Mutating a nanobody against a 4-fold beta flower protein

The surface covered by this nanobody lay around a short helix near the C-terminus of its target, a 4-fold beta flower domain-containing protein from Bacteroidota. The helix offered a mix of hydrophobic and polar side chains, and the loops around it were rich in charge. Every structure and binding outcome described here was computed, and none was measured.

Target sequence: MKLCLTLMMMFAFSITEAQEISLFNTNGKAVAYIDTVDKDLTIYLWSGKPVAFISGEDVYGFNGKHLGWYAKGIVRDHKGDQVGVTKKATNMYTEYEPYKSSKQYKPYKGHKEYAPYKPYWSTSWSDTDLKIFLLQGTND

Starting nanobody: EVQLVESGGGLVQAGGSLRLFCAASGFTVSSYLMAWLRQAPGKRREWVALITRSGSTEYADSVKDRFTISRDNAKNTVSLQMNSLKPEDTAIYFCARYESSGYMLWGQGTQVTVSS

Modelled complex:
């Protein structure tokens, strides 16, 4: 009885991993991911660089800049165009996902901008690639 | 007032090299994230190289180790050294400035054609 409970606890512990939801650019390449176990819902580049966090549906850079929105598996820019998608939110062919680099330490959050009003959502892709979009949220 | 003017494009054989130049006027290039984008016939415009305000650089996988972006603050220019050119690199190349607001400015572009 105790041995079965211990094995279930060990297996449950071994199976419970941080859930990371991949974000793909317009070309179906994995560029970033959302760490859903992190209370900030931190977005990391595949390199492990923390670049953004999600507050409600708002996507903020760590520099405090409002970048756009995340809703229904789609990251959108200030025009309402798609800039990144989760696999579940798209029928697009997605490339193989390489191994992620180790997460870097998160910076302190900057003072958040006032969020603008949401635009009408479009079915179009942004002219800005997901990587450049997210880099706008850094002090680089 | 604010302008980006690309130059240095041309026809080159595969394996060759070209250097592109981007002259900026009306603003200081070191105050913005600057990038080179390209657009091949029938394809979306894509970034190939970027340089941040701090001078850090990143490259698209397709050009990594072949292309080098650099910035000359004294001349207020951004350049792209392109080595080991392939026919797949054939495109119109654009210099772009990214604002903190998310607005993007680019020039008219310069044609690069790589023959096999």
């Amino acid at each position: 009885m105790k041995l079965c409970l211990t094995l279930m606890m060990m297996f449950a512990f071994s199976i419970t991993e941080a859930q990371e939801i991949s974000l793909f650019n317009t070309n179906g390449k994995a560029v970033a991911y959302i760490d859903t176990v992190d209370k900030d819902l931190t977005i990391y580049l595949w390199s492990g660089k923390p670049v953004a966090f999600i507050s409600g549906e708002d996507v903020y850079g760590f520099n405090g800049k409002h970048l756009g929105w995340y809703a229904k598996g789609i990251v959108r820019d200030h025009k309402g165009d798609q800039v990144g998608v989760t696999k579940k939110a798209t029928n697009m062919y997605t490339e193989y996902e390489p191994y992620k680099s180790s997460k870097q330490y998160k910076p302190y959050k900057g003072h958040k901008e006032y969020a603008p009003y949401k635009p009408y959502w479009s079915t179009s892709w942004s002219d800005t690639d997901l990587k450049i979009f997210l880099l706008q949220g850094t002090n680089d | 007032e604010v302008q980006l003017v690309e130059s240095g494009g041309g026809l080159v054989q595969a394996g060759g090299s070209l250097r592109l130049f981007c002259a900026a006027s009306g603003f200081t290039v070191s105050s913005y994230l600057m990038a080179w984008l390209r657009q091949a016939p029938g394809k979306r415009r894509e970034w190939v190289a970027l340089i941040t305000r701090s001078g850090s650089t990143e490259y698209a996988d397709s050009v990594k180790d072949r292309f080098t972006i650099s910035r000359d603050n004294a001349k207020n220019t951004v350049s792209l050294q392109m080595n080991s050119l392939k026919p797949e690199d054939t495109a119109i190349y654009f210099c772009a400035r990214y604002e903190s607001s998310g607005y993007m400015l680019w020039g008219q572009g310069t044609q690069v054609t790589v023959s096999s």

Residues are numbered sequentially along each chain, without an antibody scheme. In the starting model, the binder's L33, W47, L50 and Y98 covered I132 and L135 of the target helix, while binder E58 formed a salt bridge with target K131.

The first variant combined R53→H and S54→H in CDR2 with S100→K and M104→R in CDR3. Benchmarked against the starting design, it ranked far lower for predicted binding. R53 had hydrogen-bonded to the backbone of target T138 and D140, M104 had rested against target D127, and both serines had made only glancing contact. The variant could not be placed reliably on the target, and no single mutation could be blamed.

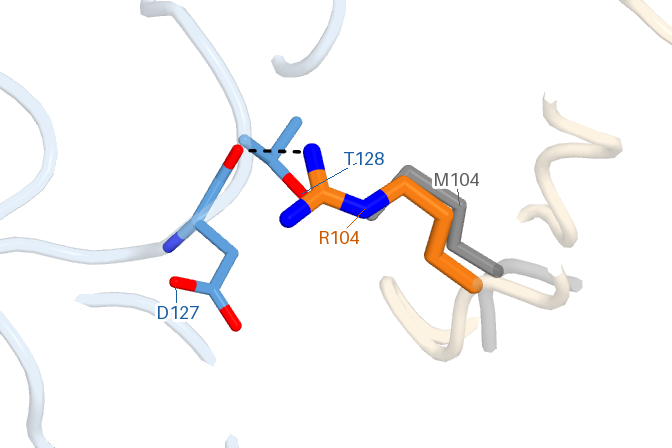
M104→R near target D127 and T128, with the old side chain in gray, the new one in orange and target residues in blue. In every panel, a dashed line is a polar contact in that particular model; the discussion ignores those that don't recur across predictions.

In CDR1, L33→G reduced predicted binding. The leucine had leaned on target L135, whereas glycine made no lasting contact, and binder W47 lost its hydrogen bond to target D129. The contacts gained elsewhere apparently could not make up for uncovering part of the hydrophobic helix face.

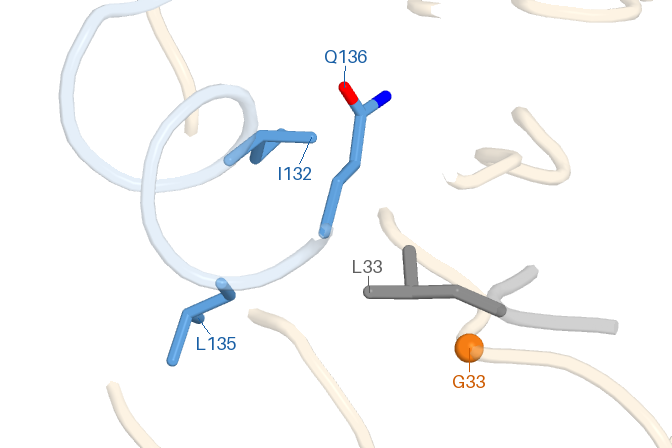
L33→G beside target I132, L135 and Q136.

The R53→N variant underperformed the running best in modelled binding. It gave no dependable pose, so its contacts were unknown. Asparagine is shorter than arginine and neutral, and may have been less suited to reaching the target's acidic end at D140.

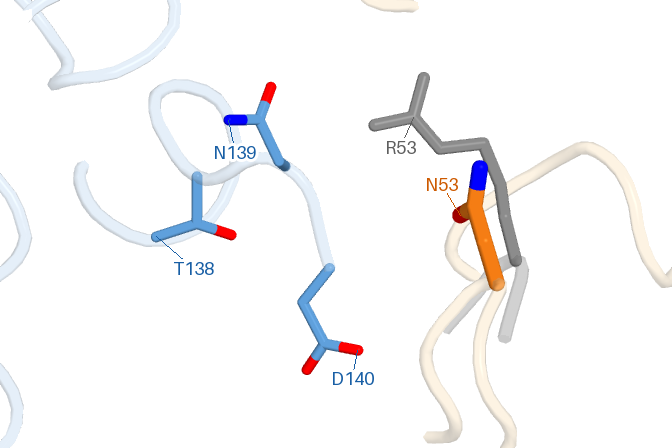
R53→N with target T138, N139 and D140.

With Y98→W in CDR3, the binder's hold was predicted to loosen greatly. Tyrosine had lain against target T128 and I132, but with tryptophan the binding arrangement became uncertain. The larger ring was perhaps too bulky for the space beside the helix.

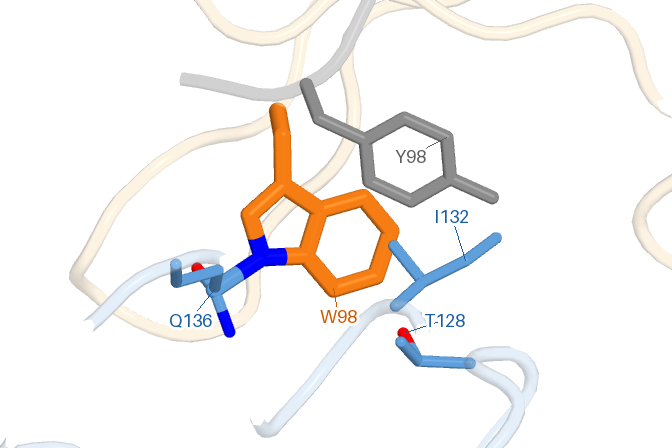
Y98→W with target T128, I132 and Q136.

S54→L left the computed stability of the complex about unchanged. Serine had only grazed target D140, and leucine made fuller contact with it. A hydrophobic side chain probably had little to gain against a charged terminal residue.

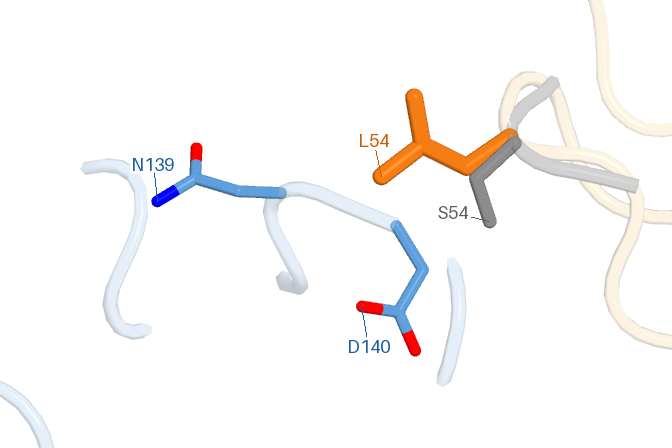
S54→L next to target N139 and D140.

Next came R53→S, E58→D, Y98→F and S101→I together, giving a looser predicted binder than the running best. D58 kept the salt bridge to target K131, and F98 kept the tyrosine's contacts while adding target Q136. I101 reached target L67 and H78, and its backbone hydrogen-bonded to Q136. S53, however, lost the arginine's hydrogen bonds to the target's tail, a plausible cost that this variant did not isolate.

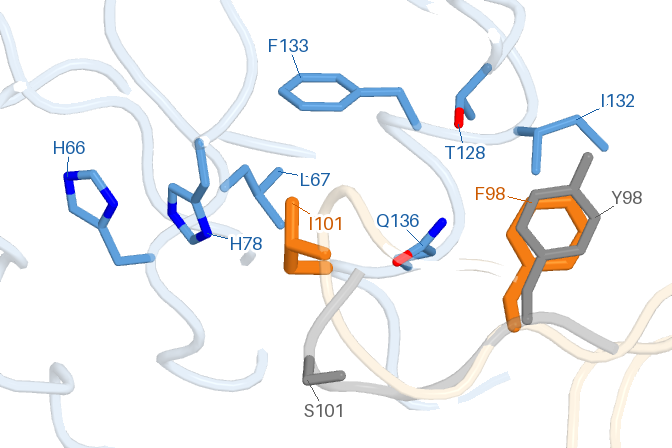
Y98→F and S101→I among target residues including L67, H78, I132 and Q136.

Set against the running best, the S54→K variant ranked about equally for predicted binding. Lysine lay along target N139 and D140 but formed no salt bridge. As with leucine, extra contact here brought no evident benefit.

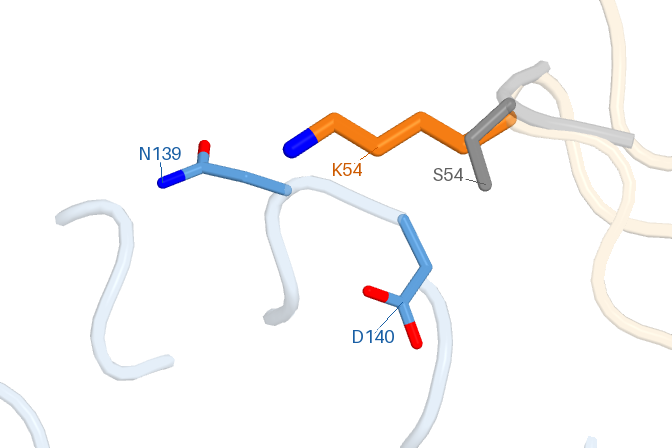
S54→K next to target N139 and D140.

The combination of L33→M, R53→K, Y98→Q and S101→Y boosted predicted binding and became the running best. M33 touched target I132 as well as L135, Q98 hydrogen-bonded to target Q136, and Y101 settled against target H78. Binder G102, M104 and W106 also gained contacts with the target's D127–T128 stretch. K53 kept a positive charge but only brushed the tail, and binder W47 lost its bond to target D129. A better-seated CDR3 may have outweighed those losses, though the credit belonged to the four mutations jointly.

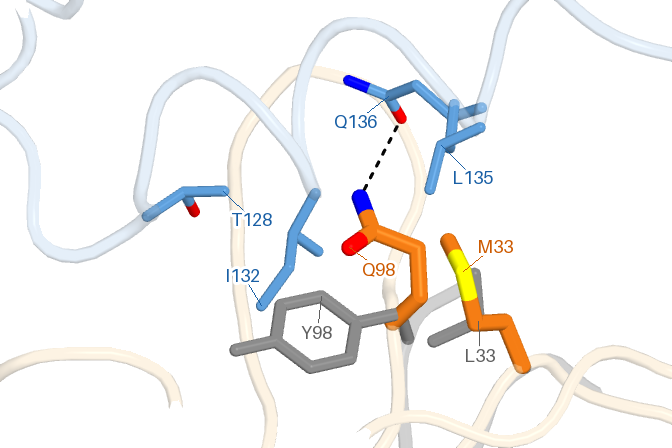
Y98→Q and L33→M with target T128, I132, L135 and Q136.

On this new background, the modelled binding of Y101→I paralleled the running best. Isoleucine kept the contact with target H78 and added K65, L67 and F133, while binder G102 lost its backbone hydrogen bond to target T128. Gain and loss may have cancelled, and tyrosine stayed.

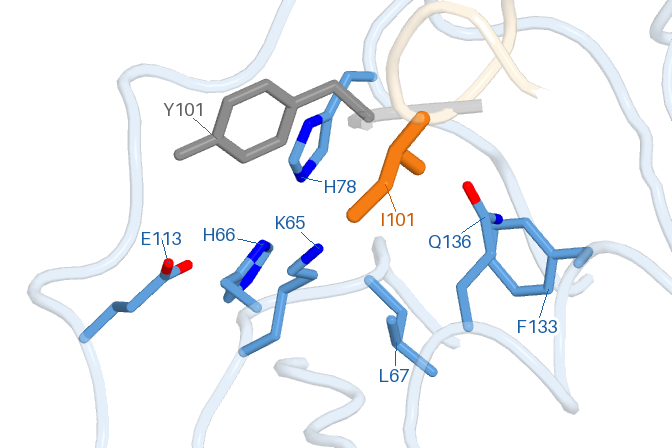
Y101→I among target residues including K65, L67, H78 and F133.

With T52→S, S54→W, S100→D and Y101→N present, the binder's hold was expected to loosen. D100 gained a salt bridge to target K65, and S52 bonded to the backbone of target D140. W54 traded a hydrogen bond for packing on the tail, N101 lost the contact with target H78, and binder W106 left target D127. The new polar contacts seemingly did not cover these losses.

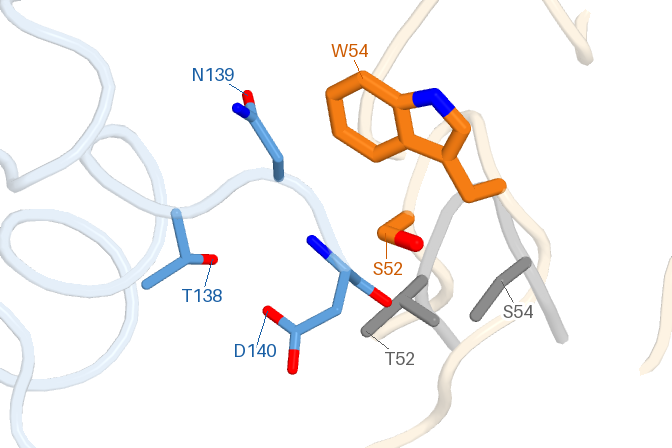
S54→W and T52→S with target T138, N139 and D140.

T52→K, E58→Q, Y103→D and M104→L together strongly destabilized the predicted complex, and no trustworthy pose emerged. The original residues had supplied a hydrogen bond to target D140, the salt bridge to K131, and packing on K79, T128 and I132. Glutamine could not have preserved that salt bridge, but its share of the damage was unknown.

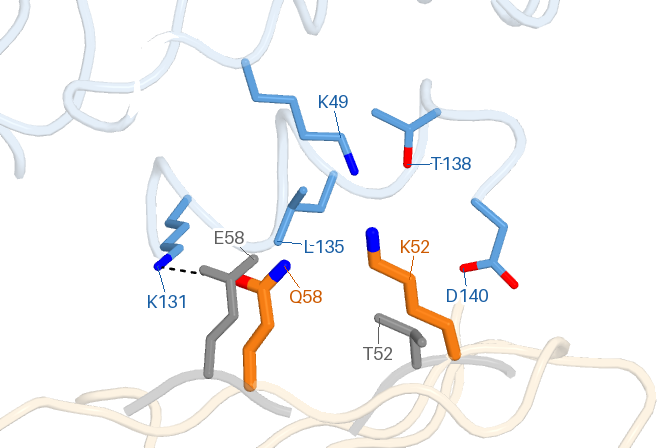
T52→K and E58→Q with target residues including K131, L135 and D140.

Y103→I was then evaluated alone, and the result was a looser predicted binder than the running best. Both side chains lay against target K79, so the contacts did not explain the difference.

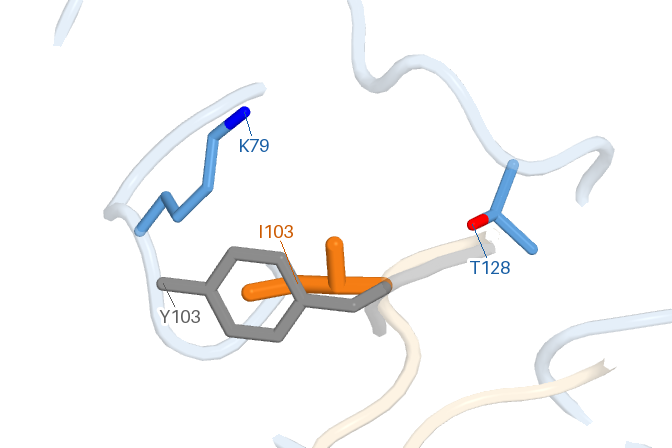
Y103→I with target K79 and T128.

Compared with the running best, the M104→L variant ranked lower for computed binding. Methionine had spanned target T128 and I132, whereas leucine touched only T128. The longer, unbranched side chain was probably better able to reach the helix.

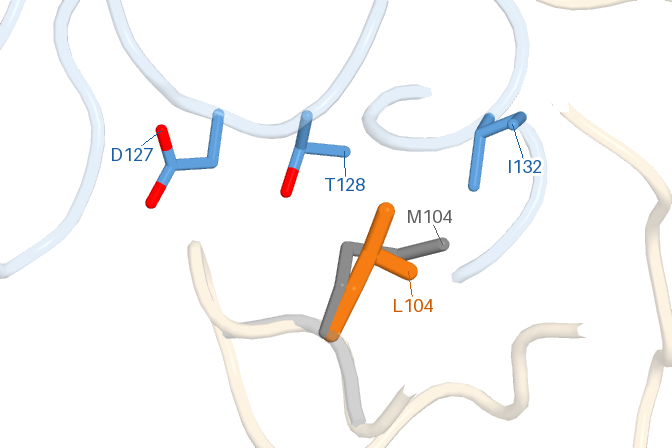
M104→L with target D127, T128 and I132.

Q98→P greatly boosted predicted binding and was carried forward. Glutamine had hydrogen-bonded to target Q136 through its side chain; proline bonded to it through the backbone and sat against target I132. Further along CDR3, Y101 gained packing on target H66 and hydrogen bonds to H78 and E113, although binder T52, S54 and G102 lost hydrogen bonds. Proline's compact ring may have both fitted the helix and held the loop in a favorable shape.

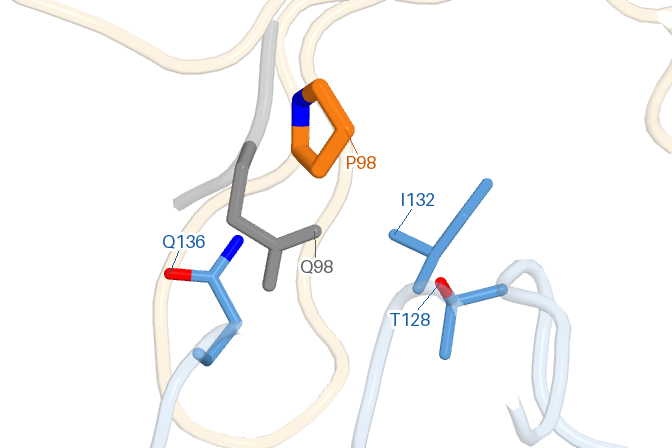
Q98→P with target T128, I132 and Q136.

With proline in place, Y101→I was tried again, and its modelled binding outperformed the running best, so it was kept. Isoleucine gave up the tyrosine's hydrogen bonds and nestled among target K65, L67, D77, H78, F133 and Q136. Binder M33 and M104 regained contact with target I132, and P98 exchanged its bond to Q136 for packing. The same mutation had been neutral alongside Q98, suggesting that proline positioned the loop to make better use of this partly hydrophobic pocket.

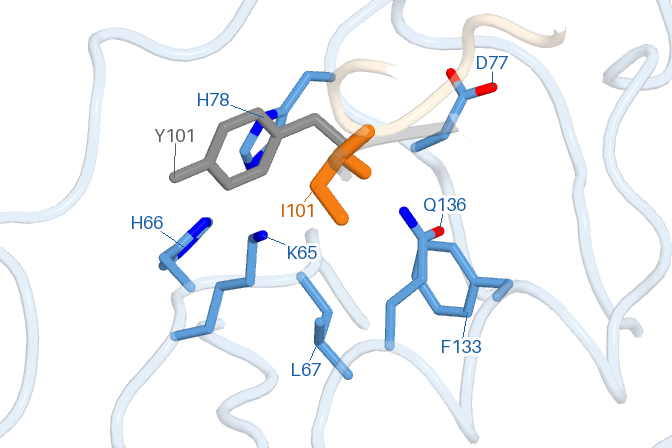
Y101→I among target residues including K65, L67, D77, H78, F133 and Q136.

Given M33→W, L50→F, E58→Y and G102→T, the binder's hold was predicted to loosen sharply. All three aromatic residues contacted target L135, but W33 lost target I132 and Y58 replaced the K131 salt bridge with simple packing. Where glycine's backbone had bonded to target K79, T102 bonded to H78 and pressed on K79 and D77, which binder I101 no longer reached. Crowding and the lost charge pair were both plausible causes.

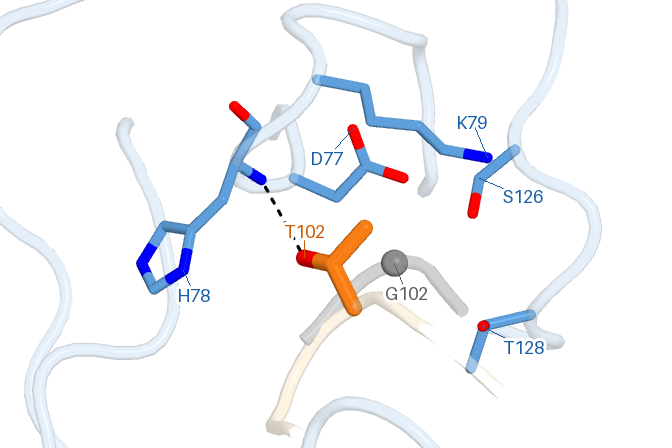
G102→T with target residues including D77, H78 and K79.

S31→T in CDR1 left the predicted stability of the complex essentially unchanged and was not kept. Neither side chain made persistent contact with the target.

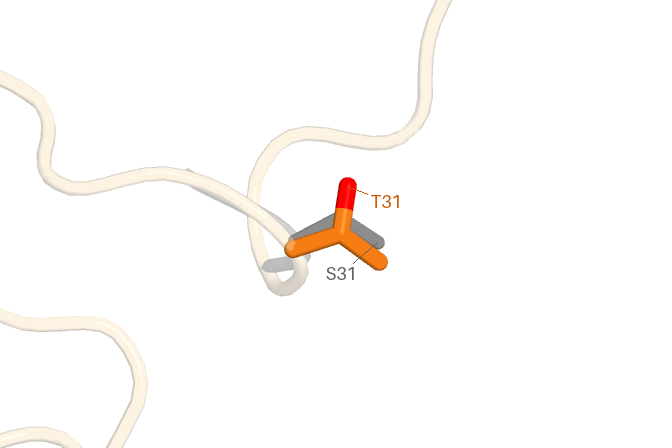
S31→T, with no target residue near enough to be drawn.

The best design overall carried L33→M, R53→K, Y98→P and S101→I relative to the start. It ranked far above the starting nanobody for predicted binding, and its interface was modelled with confidence.

Final sequence: EVQLVESGGGLVQAGGSLRLFCAASGFTVSSYMMAWLRQAPGKRREWVALITKSGSTEYADSVKDRFTISRDNAKNTVSLQMNSLKPEDTAIYFCARPESIGYMLWGQGTQVTVSS

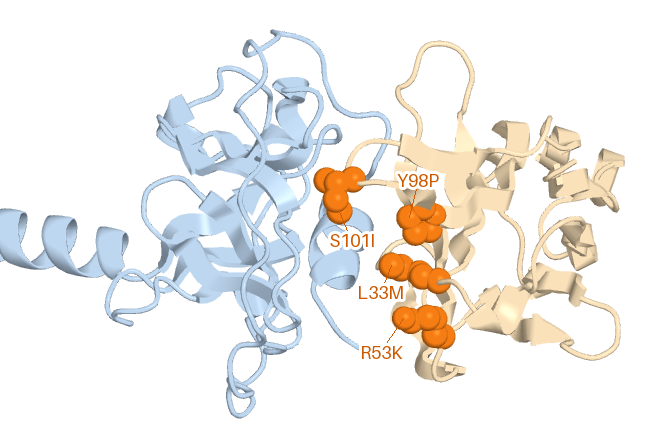
The whole final complex, with the target in pale blue, the binder in pale orange and the side chains that differ from the start as orange spheres.

The predictions favored a binder that covered target I132 and L135 with hydrophobic side chains, using M33, W47, L50, P98 and M104, and placed an acidic residue at 58 opposite target K131. The clearest gains came in CDR3, from proline at 98 and, once that was present, isoleucine at 101 in the pocket by target L67, H78 and F133. Tyrosine was preferred to isoleucine at binder position 103, against target K79, and methionine to leucine at 104. At the target's terminal D140, the best design offered hydrogen bonds from T52 and S54 and a long, positive side chain at 53, although position 54 had tolerated leucine and lysine in the starting design.

The models argued against glycine at binder position 33, asparagine at 53 and tryptophan at 98. Less certainly, because these mutations came in groups, they also disfavored removing the charge at 58 and adding bulk at 33, 50 and 102.